The target is a bacterial DUF5615 domain-containing protein.

Target sequence: MQFLLDSCISSFAVRDLRSANYNALWIPEGGEDPGDEVIMRRALDENLILVTADKDFGELIFIYNKPHPAIIRLVDIPAKDQGKILLRLIEKHKDILEKKVIITVDRYRVRIRINE

Starting nanobody, numbered sequentially along the chain: QVQLVESGGGSVQAGGSLRLSCAASGKISNTDAAGWFRQAPGKEREGVAALLLALGFIYYADSVKGRFTVSLDNAKNTVYLQMNSLKPEDTALYYCAALNALSYSVADPKSYNYWGQGTQVTVSA

In silico complex, binder last:
């Protein structure tokens, strides 16, 4: 299970995932942000779970019907808490993260959408 | 399957305190969320406080922040609601509730699978 974290996700989350022995790639470490469509294609091609706070991926998926990876979307989660929340989500949802799932989490709500 | 039984309701003067208890028959820590709702006569059932057990967040309605505290005693398998600085507006039937779901909103009663019978709280001026 490998992760691709976009630029909206804090370095604290990257550190927490790596400390828990997950392979986590972080877009800012690779230079310029290549844009949402390129990020999504990379995650698909390399079988990476995309972690983001960006709503634009929803537009690509639901309006333009683009193929998508598994996605974890964090909404209004403080930077210092993102890593903890990710680790808890991964432990709880390991089996469904192998599918084309979209998990959207804020402090009051969890939404899980499974696409095949 | 979880069965929930509330206790600790009663009558109290404004400014007073009460502690509600919710004893669970199944292991409450295995649910995704557990907490408290209330319903006053003629009003909709509303979320009061909840523990997002899987994620570690705590929810409070704005009307009770700073006055109410929700907590879990795992050893006793019991959820508590400590209610301080009670107001007449807090008068309601209080329900314990818990949920297991892939998708949920902790303030939405429709998200909850398990409900207690309710305990009355009456706050007199």
């Amino acid at each position: 299970m490998q992760f691709l974290l976009d630029s909206c996700i804090s370095s604290f989350a990257v550190r927490d995932l790596r400390s828990a022995n997950y392979n986590a790639l972080w877009i800012p470490e690779g230079g310029e942000d290549p844009g949402d469509e390129v990020i999504m294609r990379r995650a698909l091609d390399e079988n990476l779970i995309l972690v983001t706070a960006d709503k634009d991926f929803g537009e690509l998926i639901f309006i333009y019907n683009k193929p998508h990876p598994a996605i974890i979307r964090l909404v209004d989660i403080p930077a210092k808490d993102q890593g903890k929340i990710l680790l808890r989500l991964i432990e709880k949802h390991k089996d469904i993260l192998e599918k084309k799932v979209i998990i959207t989490v804020d402090r009051y709500r969890v939404r899980i959408r499974i696409n095949e | 399957q979880v069965q929930l039984v509330e206790s600790g309701g009663g009558s109290v003067q404004a400014g007073g305190s009460l502690r509600l208890s919710c004893a669970a028959s199944g292991k409450i820590s295995n649910t995704d969320a557990a907490g408290w709702f209330r319903q006053a006569p003629g009003k909709e059932r509303e979320g009061v406080a909840a523990l997002l057990l899987a994620l570690g967040f705590i929810y409070y309605a704005d009307s009770v922040k700073g006055r109410f505290t929700v907590s879990l005693d795992n050893a006793k398998n019991t959820v508590y609601l400590q209610m301080n600085s009670l107001k007449p507006e807090d008068t309601a039937l209080y329900y314990c509730a818990a949920l297991n779901a892939l998708s949920y909103s902790v303030a939405d009663p429709k998200s909850y699978n398990y409900w207690g019978q309710g305990t009355q709280v009456t706050v007199s001026a």

Every structure and binding effect described here is computed rather than measured.

The first step is Ala54→Leu in the binder's CDR2, where the alanine only grazes the target's Arg88. The predicted change in binding is an increase. Leu54 rests against the target's Lys92, and the binder's neighbouring Leu55 gains contact with Val105 and Val110 on the target. The longer side chain probably helps by reaching the hydrocarbon stem of the lysine. This variant becomes the current lead.

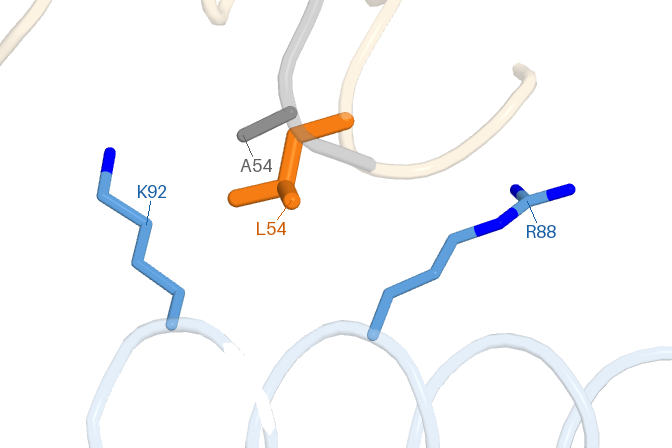
Ala54→Leu beside the target's Arg88 and Lys92, with the old side chain gray, the new one orange and target residues blue. In every panel, a dashed line is a polar contact in that particular model; the text counts only contacts that most of the models share.

The next step combines Leu54→Pro and Ile58→Gln in CDR2 with Ser105→Gly in CDR3. On the target, these positions respectively contact Lys92, brush Tyr108 and lie against Arg109. The swaps are expected to weaken binding greatly. Pro54 meets the target's Arg88 instead of Lys92, Gly105 hardly touches anything, and the binder's Leu55 slides off the target's two valines. Proline may be too short or too rigid here, though its share of the loss is unknown. The swaps are dropped.

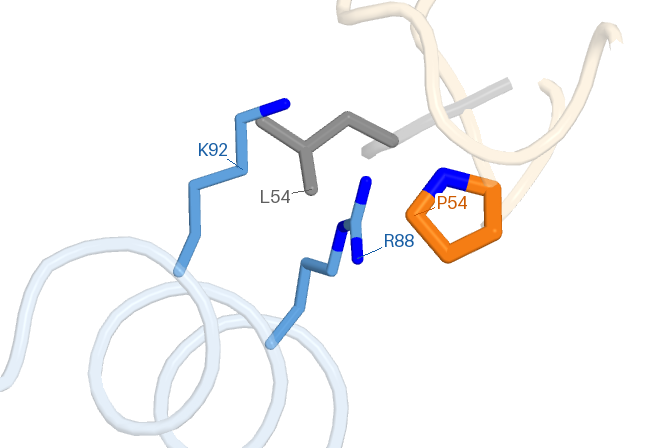
Leu54→Pro with the target's Arg88 and Lys92.

Phe57→Trp changes a CDR2 ring that lies against the target's Ile77, Pro78, Asp81, Ile85 and Arg107. The modelled variant probably binds more strongly. Trp57 touches the same residues, and its broader ring may cover them more fully. Nearby, the binder's Asp32 gains a salt bridge to the target's Arg88, while binder Leu54 and Leu55 shift toward target Ile85 and Asp81, giving up Lys92 and the valines. Trp57 enters the current lead.

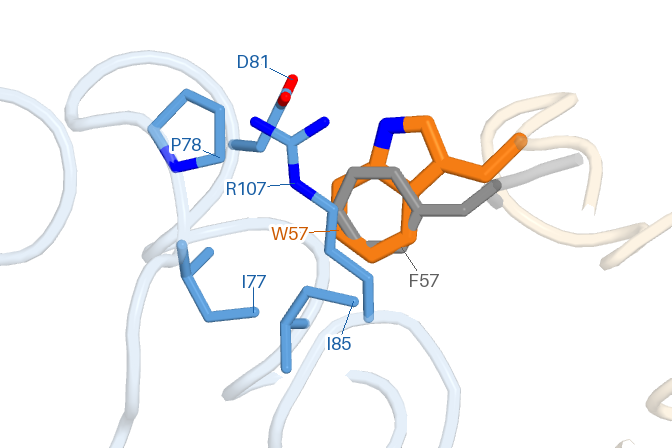
Phe57→Trp among the target's Ile77, Pro78, Asp81, Ile85 and Arg107.

Leu52→Gly, Trp57→Phe and Tyr104→Phe come together. The binder's Leu52 touches the target's Tyr108, and Trp57 covers the patch just described. Tyr104, in CDR3, lies against the target's Arg109 and Val110 and pairs backbone to backbone with the latter. With these swaps, predicted binding appears enhanced.

The pose shifts. Gly52 makes no lasting contact, Phe57 reaches the target's Tyr108 while leaving Ile77, and Phe104 keeps its hold on Val110. The binder's Leu54 returns to the target's Lys92, and Leu55 regains target Val105 and a backbone hydrogen bond to Arg88, although the salt bridge to that arginine goes. Removing the side chain at 52 may let CDR2 settle differently, but no swap can be credited alone. All three pass into the current lead.

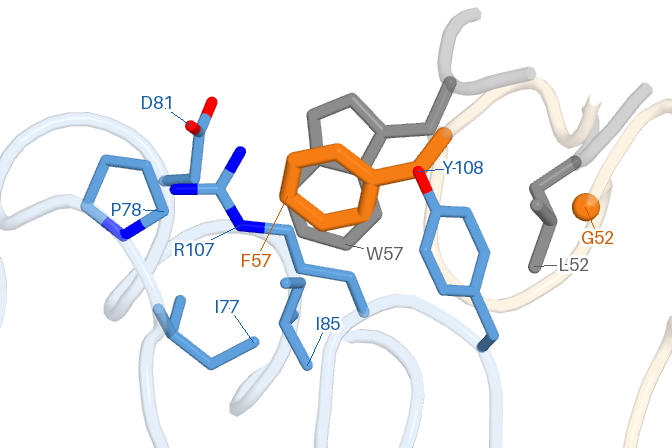
Trp57→Phe and Leu52→Gly near the target's Pro78, Ile85, Arg107 and Tyr108.

Another step tries Leu55→Ser, Ile58→Leu and Leu102→Ile. The binder's Leu55 now rests on the target's Val105, Tyr108, Arg109 and Val110, besides bonding to Arg88. Ile58 skims the target's Tyr108, and Leu102 in CDR3 meets its Ile112. In this variant, the modelled interaction is greatly weakened. Ser55 trades all of the leucine's partners for the target's Arg107, hydrogen bonding to its backbone. Leu58 stays peripheral, and Ile102 adds contact with target Ile96. Lost hydrophobic packing at 55 is the likeliest cause, and the current lead stands.

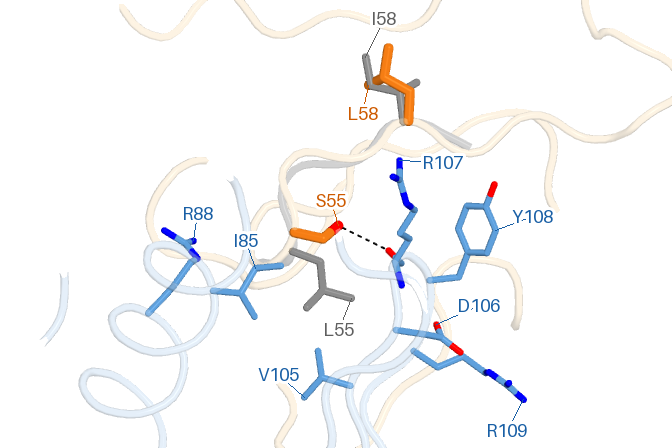
Leu55→Ser and Ile58→Leu near the target's Arg88, Val105, Arg107 and Tyr108.

Phe57→Ile, Leu102→Tyr and Ser103→Asn alter the CDR2 ring, which spans the target's Pro78, Asp81, Ile85, Arg107 and Tyr108, and two CDR3 residues. Of those, Leu102 touches the target's Ile112 and Ser103 hydrogen bonds to its backbone. The prediction for this set is a probable large impairment. Both new CDR3 residues keep their links, but Ile57 retains only the target's Tyr108, and binder Leu55 loses target Arg88 and Val105. A branched side chain seems unable to span what a flat ring covers. The set is discarded.

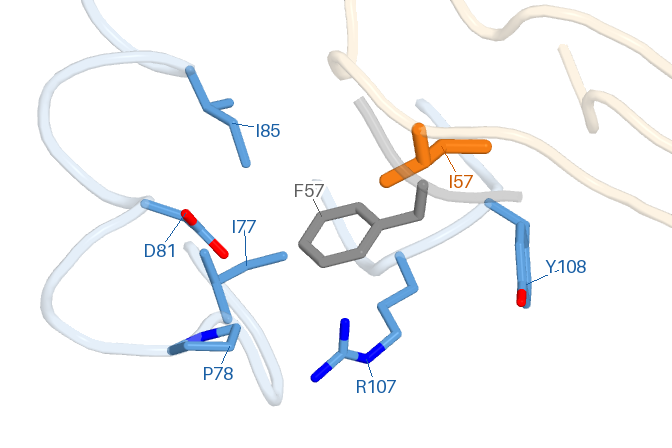
Phe57→Ile with the target's Pro78, Asp81, Ile85, Arg107 and Tyr108.

Leu55→Asp, Tyr59→Trp and Ser105→Glu replace the leucine beside the target's valines, a CDR2 ring on its Tyr108 and the serine on its Arg109. The computed change in binding is a steep decrease. Trp59 and Glu105 keep their partners, whereas Asp55 has no steady contact, and binder Leu102 moves from target Ile112 to Lys92. Burying a charge against valines is costly, which may explain why the aspartate stays clear. None of these swaps is kept.

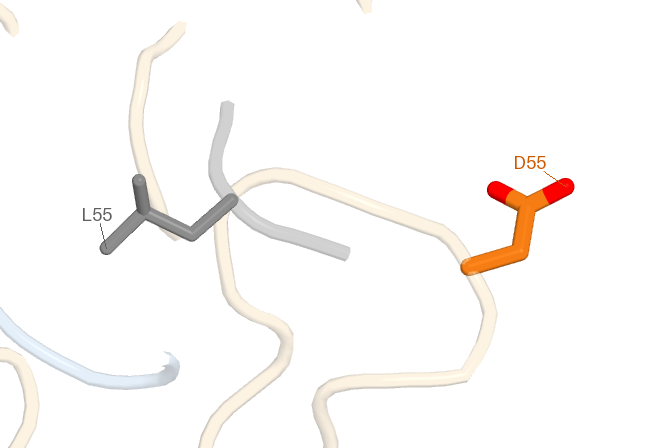
Leu55→Asp, with the old binder laid onto the new pose and no target residue near enough to draw.

Ile58→Phe is tested alone, at the CDR2 position that only brushes the target's Tyr108. It is expected to leave binding about as it is. Phe58 is just as marginal, and the binder's Phe57 loses contact with that tyrosine at no evident cost. The side chain at 58 probably has little to reach, and Ile58 stays.

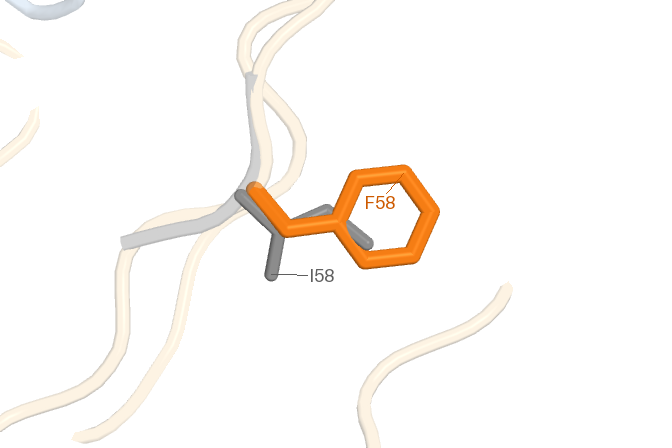
Ile58→Phe, with no target residue close enough to be drawn.

Ile58→Trp puts a larger ring in place of the same glancing isoleucine. The modelled variant probably binds about as strongly as the current lead. Trp58 also does no more than skim the target's Tyr108, suggesting that bulk alone buys nothing at this edge. The swap is not adopted.

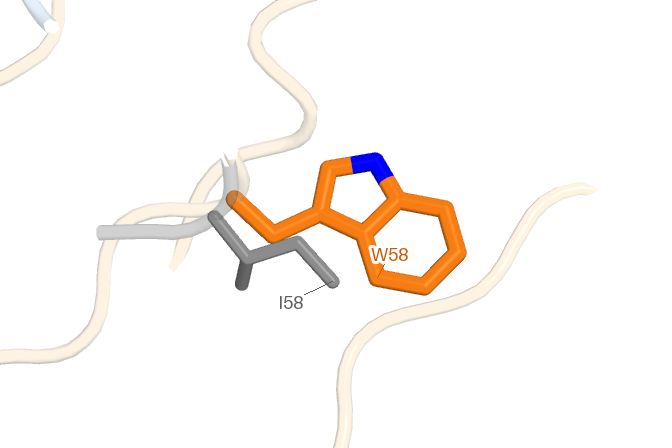
Ile58→Trp, with no target residue within drawing range.

The following step makes Thr31→Phe in CDR1, with Ala101→Gly and Lys110→Asp in CDR3. The binder's Thr31 and Lys110 have no regular target partner, and Ala101 hydrogen bonds through its backbone to the target's Lys92. With these swaps present, predicted binding appears essentially unaffected. Phe31 and Asp110 remain unengaged, and Gly101 keeps the bond, which needs no side chain. The current lead is unchanged.

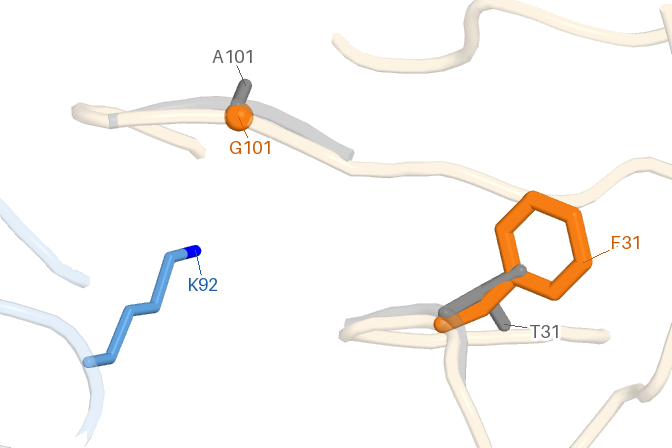
Ala101→Gly and Thr31→Phe, shown with the target's Lys92.

Leu55→Tyr, on its own, changes the residue nestled against the target's Val105, Tyr108, Arg109 and Val110. The computed interaction is much weakened in this variant. Tyr55 keeps only Val110 of these and turns to the target's Arg88 and Leu89. The binder's Phe57 also comes away from target Pro78, Asp81 and Ile85. The ring is probably too bulky for the leucine's place and displaces its neighbour, so the site seems to select for shape as well as hydrophobicity. Leu55 stays.

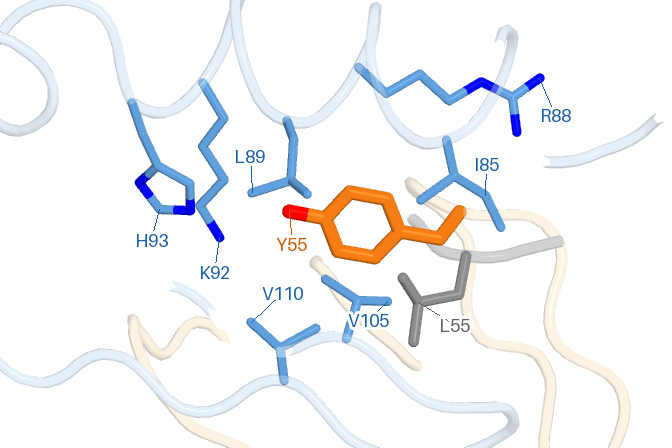
Leu55→Tyr among the target's Ile85, Arg88, Leu89, Val105 and Val110.

Ser103→Gly, Phe104→Leu and Ser105→Thr rewrite a stretch of CDR3 whose residues meet, in order, the target's Ile112 backbone, Val110 and Arg109. The predicted verdict on the trio is a probable severe impairment. No reliable pose emerges, so contacts cannot explain the result. Glycine cannot make the serine's side-chain hydrogen bond and may loosen the stretch, but that is conjecture. The trio is set aside.

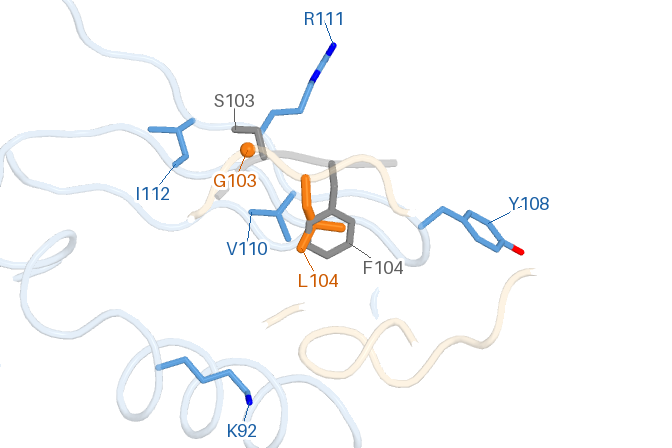
Phe104→Leu and Ser103→Gly near the target's Val110, Arg111 and Ile112.

Asp32→Tyr, Phe57→Gln and Val106→Leu touch all three binder loops. Asp32 forms a salt bridge with the target's Lys92, Phe57 covers the patch around its Ile85, and Val106 pairs backbones with its Tyr108. The predicted change in binding is a large decrease. Tyr32 touches the lysine without a charge to pair, while Leu106 preserves the backbone bond. Gln57 hydrogen bonds to the backbone of target Asp106 and Arg109 but packs only against Arg107, and binder Leu55 loses much of its seat. The new polar bonds apparently cannot repay these losses, and the current lead holds.

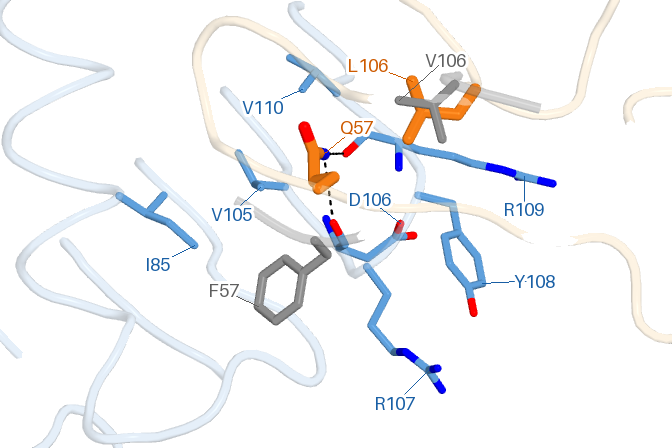
Phe57→Gln and Val106→Leu near the target's Asp106, Arg107, Tyr108 and Arg109.

Leu55→Tyr is tried with Ala101→Gln and Phe104→Val. The old residues respectively sit by the target's valines, bond to its Lys92 and lie along its Val110. The combination is expected to weaken binding sharply. Its pose is too uncertain for contacts to be read. Tyr55 alone already brings a large predicted loss, so little can be inferred about the other two swaps. None is retained.

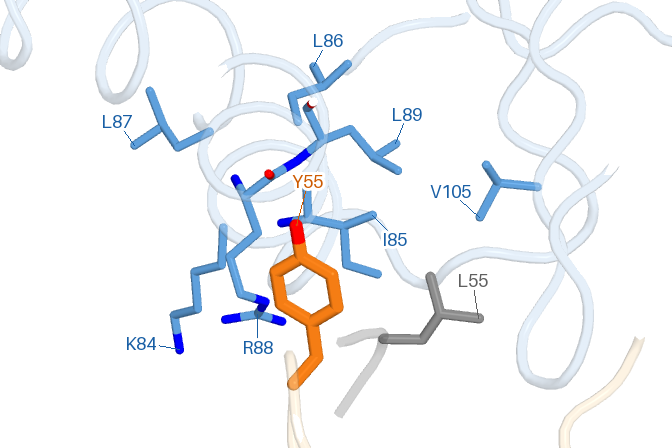
Leu55→Tyr, with the variant laid onto the earlier design's pose, near the target's Ile85, Arg88, Leu89 and Val105.

Asp32→Phe, Leu54→Ala and Ser105→Thr replace the salt-bridge partner of the target's Lys92, the leucine lying across its Arg88 and Lys92, and the serine against its Arg109. The modelled variant probably binds far less strongly. Phe32 touches target Lys92 and His93, Ala54 keeps just a backbone bond to Arg88, and Thr105 barely reaches the target. The binder's Leu55 loses contacts too. Shortening position 54 undoes the first step's gain and plausibly contributes, as may the missing salt bridge. These swaps are left out.

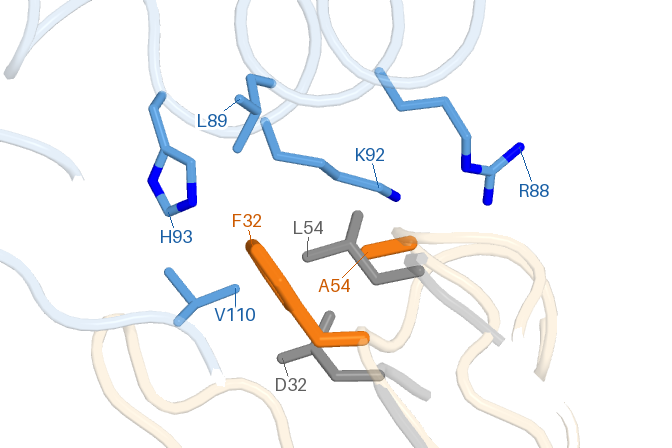
Leu54→Ala and Asp32→Phe near the target's Arg88, Lys92 and His93.

The best design overall comes from the fourth step and differs from the start by Leu52→Gly, Ala54→Leu and Tyr104→Phe. It is predicted to bind far better than the starting nanobody, with a confidently modelled interface.

Final sequence: QVQLVESGGGSVQAGGSLRLSCAASGKISNTDAAGWFRQAPGKEREGVAALGLLLGFIYYADSVKGRFTVSLDNAKNTVYLQMNSLKPEDTALYYCAALNALSFSVADPKSYNYWGQGTQVTVSA

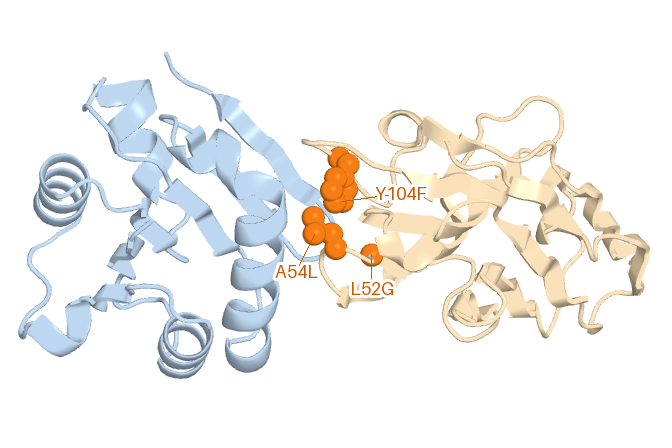
The whole final complex, with the target pale blue, the binder pale orange and the side chains that differ from the start as orange spheres.

Against this target, the predictions favor a hydrophobic CDR2 with closely fitted side chains. Binder position 54 does best with leucine, long enough to reach the target's Lys92. Position 55 prefers leucine against target Val105 and Val110: tyrosine alone fares badly, as does every combination containing serine or aspartate there. Position 57 suits a flat aromatic ring over the target's Pro78, Ile85 and Arg107. Tryptophan helps there as a single swap, and phenylalanine serves in the best design, alongside Gly52 and Phe104.

The predictions also favor keeping CDR3 paired along the target's Tyr108 to Ile112, through the backbones of binder Phe104 and Val106 and the hydroxyl of Ser103. The binder's Asp32 is worth keeping opposite target Lys92, although these CDR1 and CDR3 preferences rest on combined swaps. Extra bulk at binder positions 31 and 58 offers no predicted gain. The main things to avoid are polar or oversized residues at 55, short ones at 54 and loss of the ring at 57.